The target is a bacterial HicA family toxin from a type II toxin-antitoxin system.

Target sequence: MGGARSRKMGRCDAVVEKARSSPSNLRFEEAVSLAECLGFEHVRTTGSNQIFTRAGFEGRPLNLQRVRGGKAKKRQVEQLLKIFDARADEEQ

Starting nanobody, numbered sequentially along the chain: QVQLVESGGALVQPGGSLRLSCAASGFTGYIFFVRWYRQAPGKEREWVAGMNVVRNRTSYEDSVKGRFTISRDDARNTVYLQMNSLKPEDTAVYYCNVEGPRDYWGQGTQVTVSS

In silico complex, binder last:
């Protein structure tokens, strides 16, 4: 069931923790989940690339690629973590 | 449909204590910051306490330091404000604010500190 989830905070915490500890070992669907936790939405698929956007994000659209073993590309996981950390470092 | 519901506001005598709760539901994104604000009659809404969820760092407005504590219960998806040594100037409507990919506010809960 891919519908709405009632306990999203726990899921988002878990995927961030895994991405940080094992960025080369994150499954593709986990990278998609991380992007969604950051507010990105899938807008199109082009070959092996899934393209995501987020309102208010000033950068280029986010690209996620499935690579060998059903994993996400390490550089793209690291990009997601940079976005996460930049948001976490905003002073409030 | 994200919802934040504050509760726990009451009438209390000076020196008393209250714990406010903010129950969060419907979230699909990461929560980066949780905060409490308050608004006294005829005044601007003011920040009271905050927590950077990612860095596990709390901060407080000067007039409440040492008296108020913000905390979070991940299992119950709830944010708390423990208020001790309450003073008449703490009288206000208290609001929960949660910042994820977007910013969300609760409806408020009334705290009145009076003899």
């Amino acid at each position: 069931m891919g519908g709405a989830r009632s306990r999203k905070m726990g899921r988002c915490d878990a995927v961030v923790e895994k991405a940080r500890s094992s960025p080369s070992n994150l499954r593709f669907e986990e990278a998609v989940s991380l992007a969604e936790c950051l507010g990105f939405e899938h807008v199109r698929t082009t070959g092996s690339n899934q393209i995501f956007t987020r309102a208010g994000f000033e950068g280029r659209p986010l690209n996620l690629q499935r690579v060998r073993g059903g994993k996400a590309k390490k550089r793209q996981v690291e990009q997601l973590l940079k976005i996460f950390d930049a948001r976490a470092d905003e002073e409030q | 449909q994200v919802q934040l519901v504050e509760s726990g506001g009451a009438l209390v005598q000076p020196g008393g204590s209250l714990r406010l709760s903010c129950a969060a539901s419907g979230f699909t994104g990461y929560i980066f910051f949780v905060r409490w604000y308050r608004q006294a009659p005829g005044k601007e809404r003011e920040w009271v306490a905050g927590m950077n969820v990612v860095r596990n760092r709390t901060s407080y407005e000067d007039s409440v330091k040492g008296r108020f504590t913000i905390s979070r219960d991940d299992a119950r998806n709830t944010v708390y404000l423990q208020m001790n040594s309450l003073k008449p100037e703490d009288t206000a409507v208290y609001y929960c604010n949660v910042e994820g990919p977007r910013d969300y506010w609760g409806q408020g809960t009334q705290v009145t500190v009076s003899s």

All structures and binding changes here are computed predictions, not measurements.

## Variant 1

The model predicts greatly impaired binding for R35S with G100W. In the starting design, our first incumbent, Arg35 in CDR1 hydrogen-bonds to the target's Gln92, and the backbone of Gly100 in CDR3 bonds to the target's Arg87. Serine shortens the first reach, while tryptophan may crowd the second site. No reliable complex emerges to tell us which matters more.

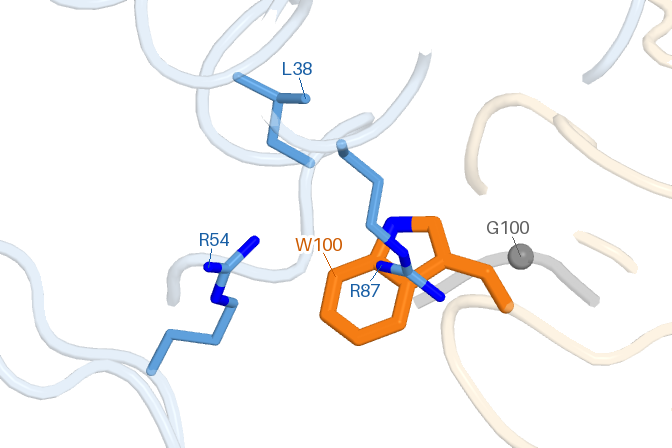
G100W overlaid on the incumbent's pose near target Leu38, Arg54 and Arg87, with the old side chain gray, the new orange and target residues blue. Only one of the repeated predictions is pictured each time, with dashes for its possible hydrogen bonds; the discussion ignores those that don't recur across predictions.

## Variant 2

The F33L, G100M form is predicted to perform worse than the incumbent. Phe33 in CDR1 rests against the target's Glu90 and Gln92, whereas leucine meets Glu91 and Gln92. Met100 finds no lasting partner. The binder's Asn52 gains a bond to the target's Glu90 backbone, but both the position 100 hydrogen bond and Glu99's packing against target Arg87 disappear. A loosened hold on that arginine may be the cost.

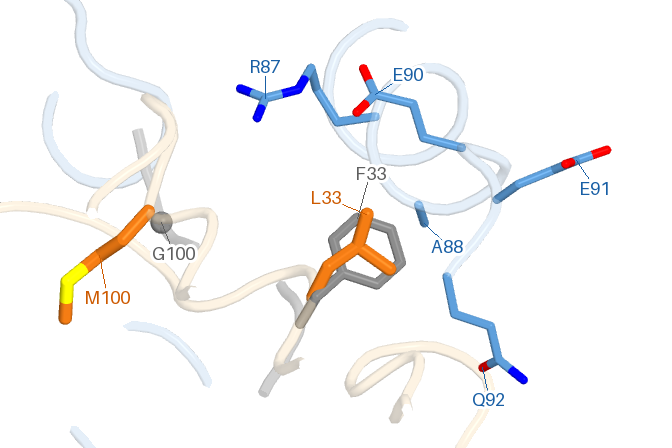
F33L and G100M beside target Arg87 and Glu90 to Gln92.

## Variant 3

Compared with the incumbent, the Y30A, P101G variant's modelled binding is judged far worse. Tyr30 in CDR1 lies against the target's Cys12, Asp13 and Phe84, with hydrogen bonds to Asp13 and, backbone to backbone, Cys37. Pro101 in CDR3 covers the target's Leu38 and Gly39. The substitutions strip away nonpolar surface and free up CDR3, which plausibly explains why the model cannot place the binder.

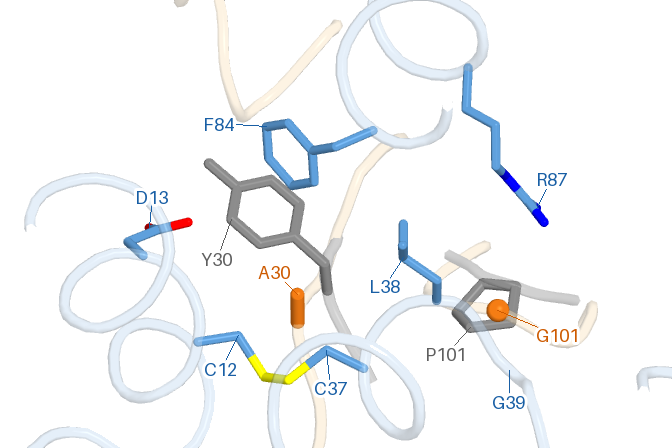
Y30A and P101G with target Cys12, Asp13, Leu38, Gly39 and Phe84.

## Variant 4

With F32L and G100V, the expected grip is far looser than before. Phe32 in CDR1 sits among the target's Leu38, Phe84, Arg87 and Ala88, a largely nonpolar patch suited to a flat ring. Leucine offers less surface, and branched valine restricts the backbone at position 100. Either could explain the uncertain docking.

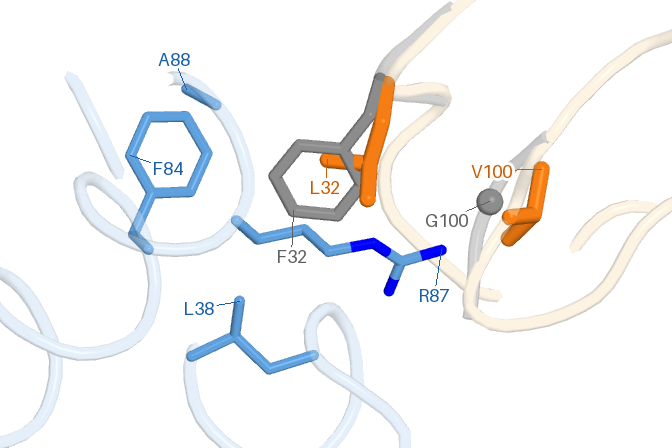
F32L and G100V overlaid on the incumbent's pose at target Leu38, Phe84, Arg87 and Ala88.

## Variant 5

Model output for Y30W with I31T points to severely impaired binding, with no dependable pose. Tryptophan keeps an aromatic ring by the target's Cys12 and Phe84, but is bulkier and lacks tyrosine's hydroxyl. The binder's Ile31 has no steady target contact, so threonine might act through the shape of CDR1.

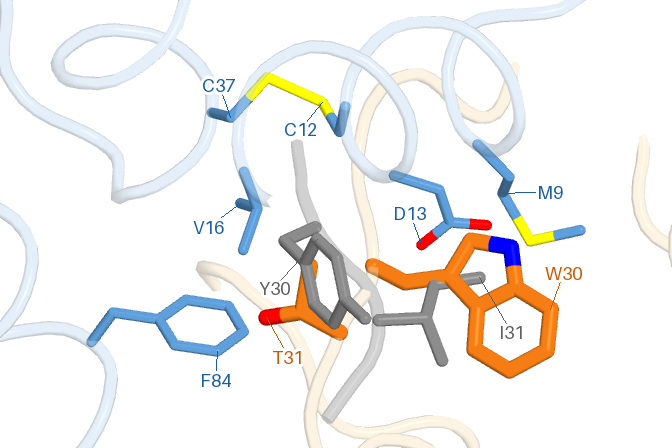
Y30W and I31T overlaid on the incumbent's pose near target Cys12, Asp13 and Phe84.

## Variant 6

The V54M, R55M form performs far worse than the incumbent in the model. In CDR2, Val54 touches the target's Phe84 and Ala88, while Arg55 forms salt bridges with its Asp85 and Asp89. Methionine cannot replace those polar interactions, and two flexible chains may define the fit poorly. The binder's position is left unresolved.

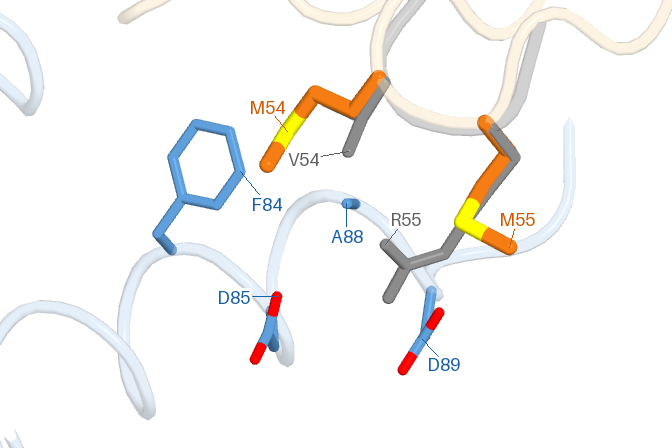
V54M and R55M overlaid on the incumbent's pose at target Phe84, Asp85, Ala88 and Asp89.

## Variant 7

The R55Y, G100A variant's predicted binding is judged better, and it becomes the incumbent. Tyr55 gives up the salt bridges but lies against the target's Ala88 and Asp89 and hydrogen-bonds to the latter, so a positive charge is evidently dispensable here. Ala100 makes no steady contact, yet the backbone bond to target Arg87 passes to the binder's Pro101. Either substitution, or both, may supply the gain.

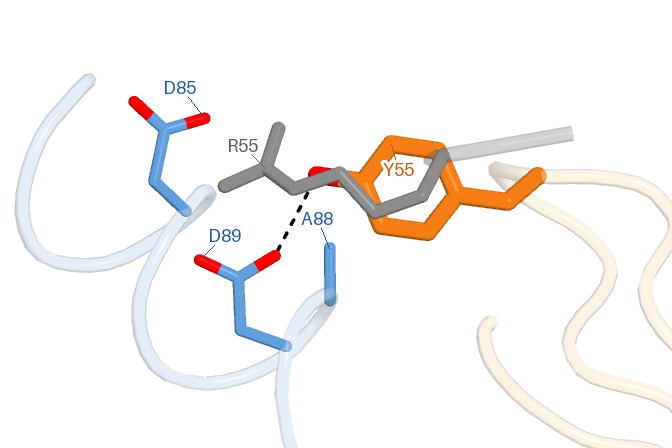
R55Y beside target Asp85, Ala88 and Asp89.

## Variant 8

R35Q with Y55L gives a far looser predicted grip, and no trustworthy complex. Glutamine shortens and neutralizes the binder side chain that touches the target's Gln92. Leucine could still cover the target's Ala88, but cannot hydrogen-bond to Asp89 as tyrosine does, a possible reason for the decline.

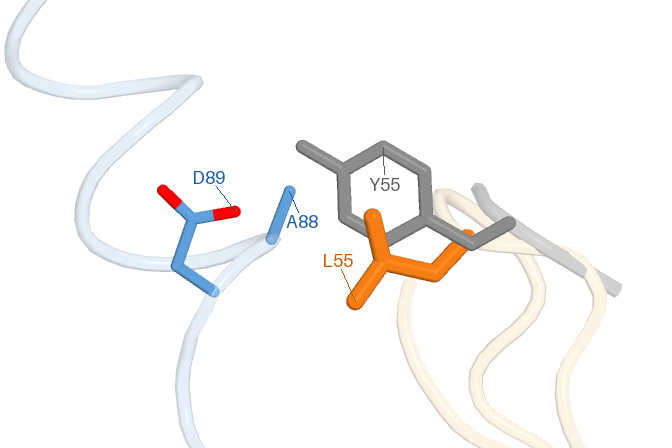
Y55L overlaid on the incumbent's pose near target Ala88 and Asp89.

## Variant 9

For F32L with S59R, the model reports sharply impaired binding and cannot settle on a pose. Ser59 in CDR2 only grazes the target's Gln92, and arginine adds bulk and charge there. Leucine again removes the ring beside the target's Leu38 and Phe84, which makes position 32 the likelier suspect.

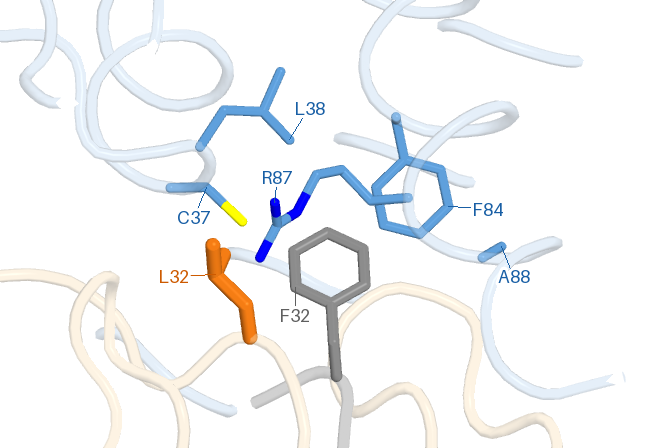
F32L among target Cys37, Leu38, Phe84, Arg87 and Ala88.

## Variant 10

The F32M, F33H form is expected to perform far worse than the incumbent. Methionine is nonpolar but lacks Phe32's rigid face, while histidine puts a smaller, more polar ring where Phe33 meets the target's Glu90. With docking unresolved, we cannot separate their effects.

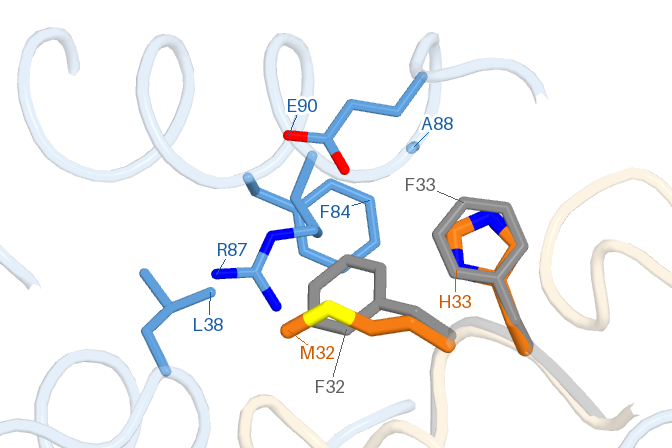
F32M and F33H overlaid on the incumbent's pose near target Phe84, Arg87 and Glu90.

## Variant 11

Modelled binding of the F32L, S59Y variant is judged far worse, again without a credible complex. Tyrosine enlarges the binder's marginal contact with target Gln92. F32L has now fared badly with three different partners, strengthening the inference that the patch around the target's Phe84 needs the ring.

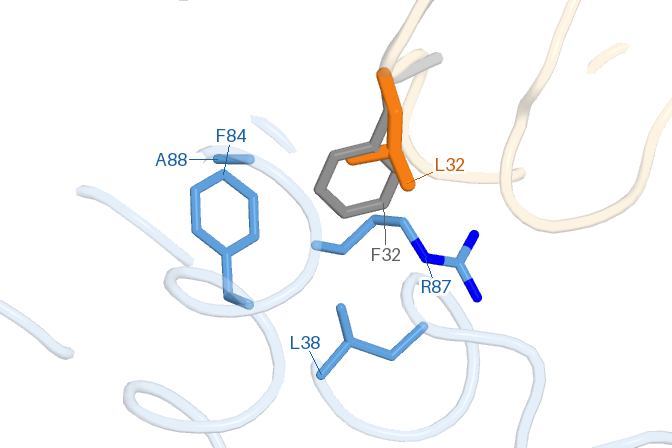
F32L overlaid on the incumbent's pose at target Leu38, Phe84, Arg87 and Ala88.

## Variant 12

With G29I and Y55K, the computed grip is much looser than before. Gly29 in CDR1 merely brushes the target's Cys12 and Cys37; isoleucine presses against Cys37. Lys55 trades tyrosine's packing for a salt bridge to target Asp89.

The binder also shifts. Its Phe33 gains contact with target Gln92, and its Glu99 gains a backbone bond to target Arg87 while escaping the like charge of Glu90. However, binder Tyr30 leaves target Val16, and binder Pro101 leaves target Leu38. The new interactions apparently do not repay the lost nonpolar fit.

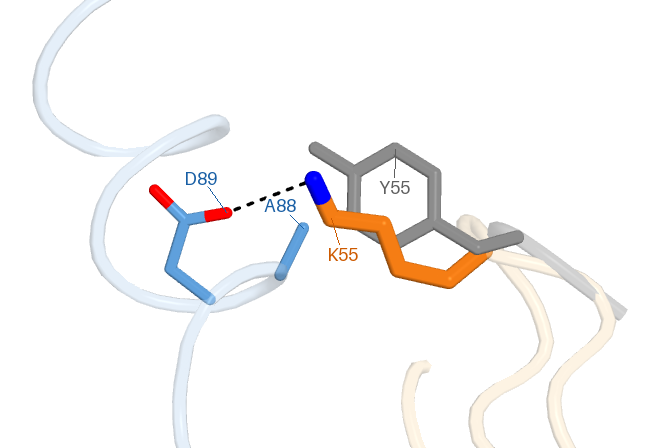
Y55K beside target Ala88 and Asp89.

## Variant 13

The prediction for F32P, V54F and Y55F is greatly impaired binding, with no clear placement. Proline removes the ring at binder position 32 and constrains the CDR1 backbone. Phe54 adds bulk by the target's Phe84, and Phe55 lacks the hydroxyl for bonding to its Asp89. The loss of Phe32 fits earlier results, but no substitution is isolated.

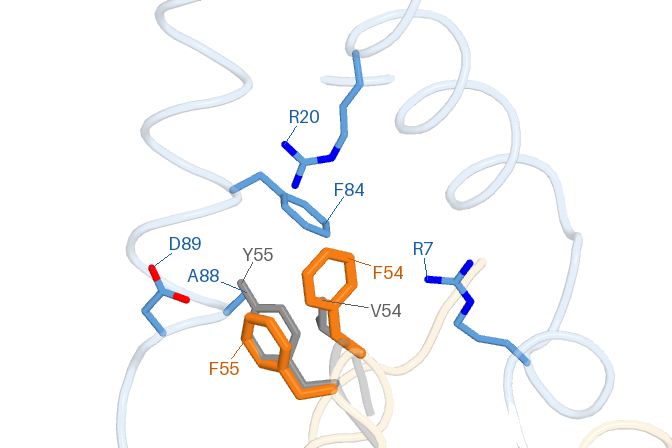
Y55F and V54F overlaid on the incumbent's pose near target Arg20, Phe84, Ala88 and Asp89.

## Variant 14

The T28N, F32E, S59Y form performs far worse than the incumbent in the prediction. Thr28 in CDR1 bonds to the target's Arg11 through its backbone, which asparagine could also do, and Tyr59 again enlarges a marginal contact. Glu32 might reach target Arg87, but burying its charge beside Leu38 and Phe84 is probably costly. No convincing pose results.

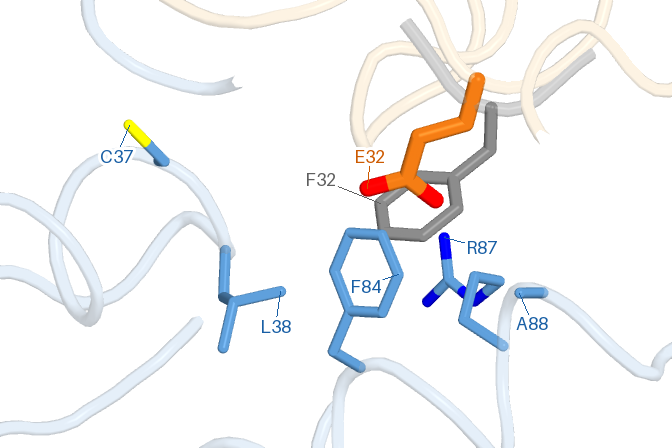
F32E overlaid on the incumbent's pose at target Leu38, Phe84 and Arg87.

## Variant 15

The R57A, E99D variant's computed binding is judged far worse, and its docking is uncertain. Arg57 in CDR2 only skims the target's Glu91, although it may offer useful positive charge near this acidic stretch. Glu99 in CDR3 forms a salt bridge with target Arg87 while lying close to Glu90. Aspartate keeps the charge on a shorter chain. These contacts do not explain so large a drop.

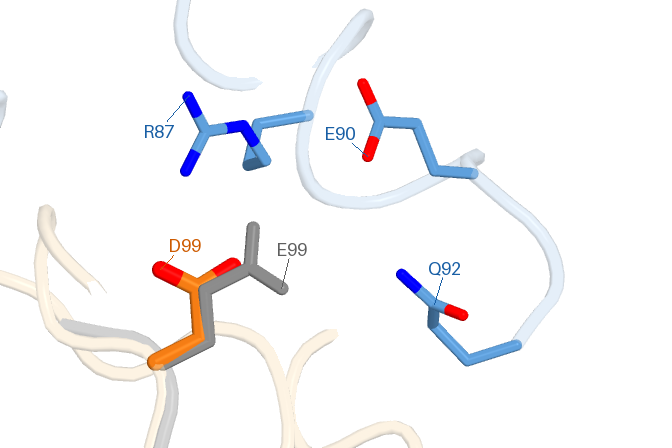
E99D overlaid on the incumbent's pose near target Arg87, Glu90 and Gln92.

## Variant 16

V34M with E99D gives a tighter predicted grip, and both substitutions enter the incumbent. Asp99 loses glutamate's packing against target Arg87 but keeps the salt bridge, and no longer sits close to the like-charged Glu90. Position 34 in CDR1 has no steady target contact before or after, though neighbouring Phe33 now also touches the target's Ala88 and Glu91.

Reduced repulsion and a subtly reshaped loop are both plausible causes. Since E99D appears with opposite outcomes, its partner matters: Arg57 may be needed, Met34 may help, or both.

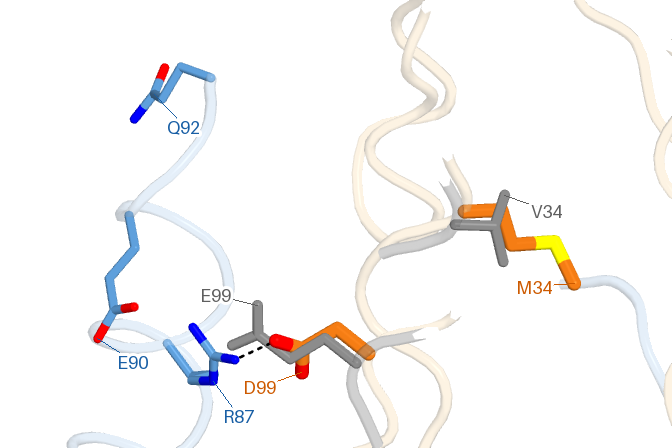
E99D and V34M with target Arg87, Glu90 and Gln92.

## Variant 17

The model predicts improved binding for G29T, V54F and T58M, and all are carried forward. Thr29 rests against the target's Cys37. Phe54 keeps valine's contacts with target Phe84 and Ala88 and extends to Arg20, whose flat charged group can suit an aromatic ring. Position 58 in CDR2 has no steady contact before or after, while binder Phe33 exchanges target Ala88 for Gln92.

Broader packing may explain the gain, though we cannot apportion it. The earlier loss with V54F probably reflects its companions, F32P and Y55F.

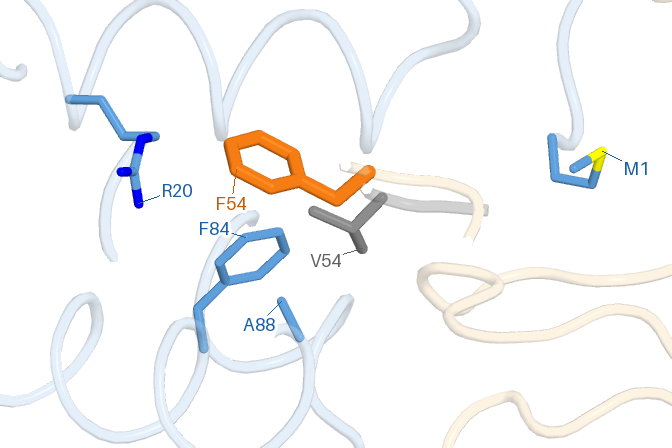
V54F among target Met1, Arg20, Phe84 and Ala88.

## Variant 18

The Y30T, F33N, P101F form is predicted to perform far worse than the incumbent, with no stable placement. Threonine cannot span the target's Cys12, Asp13, Val16 and Phe84 as Tyr30 does, and asparagine removes the ring against its Glu90 and Gln92. Phenylalanine replaces the rigid proline that touches target Leu38 and bonds to Arg87. Any of these could undo the fit.

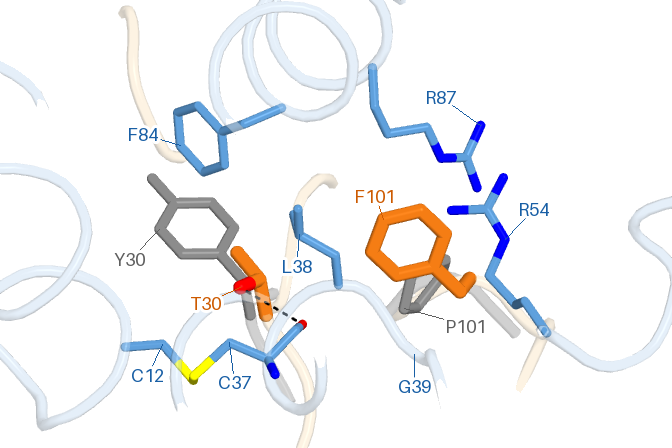
Y30T and P101F near target Cys12, Leu38, Phe84 and Arg87.

## What the predictions favor

The best design is variant 17, which carries G29T, V34M, V54F, R55Y, T58M, E99D and G100A. It has a confidently modelled interface and is predicted to bind far better than the start.

Final sequence: QVQLVESGGALVQPGGSLRLSCAASGFTTYIFFMRWYRQAPGKEREWVAGMNVFYNRMSYEDSVKGRFTISRDDARNTVYLQMNSLKPEDTAVYYCNVDAPRDYWGQGTQVTVSS

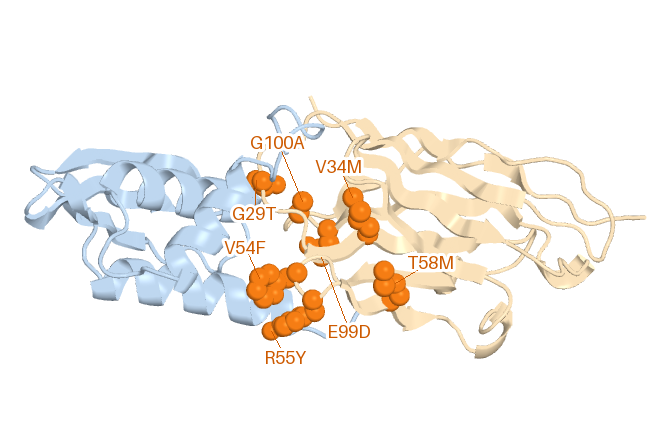
The final complex, with the target pale blue, the binder pale orange and side chains that differ from the start as orange spheres.

Because substitutions always come in groups, each preference is an inference. The predictions favor aromatic rings around the target's Phe84: binder Tyr30 toward Cys12, Asp13 and Val16, Phe32 toward Leu38, Arg87 and Ala88, and Phe54 toward Arg20. Phe32 has the strongest support, since every variant replacing it fares far worse.

Around this core, they favor Tyr55, which both covers and hydrogen-bonds to target Asp89, and Phe33 against target Glu90 and Gln92. Target Arg87 suits an acid at binder position 99, kept clear of Glu90, together with the backbone of Pro101. Backbone bonds from binder Thr28 to target Arg11 and from Tyr30 to Cys37, plus a bond from Asn52 to the target's Ala88 backbone, help secure the arrangement.

The predictions argue against shrinking or enlarging Tyr30, replacing Phe32, going beyond alanine in size at position 100, or trading nonpolar fit for a salt bridge. They also counsel keeping the binder's Arg35 and Arg57, despite their light contacts.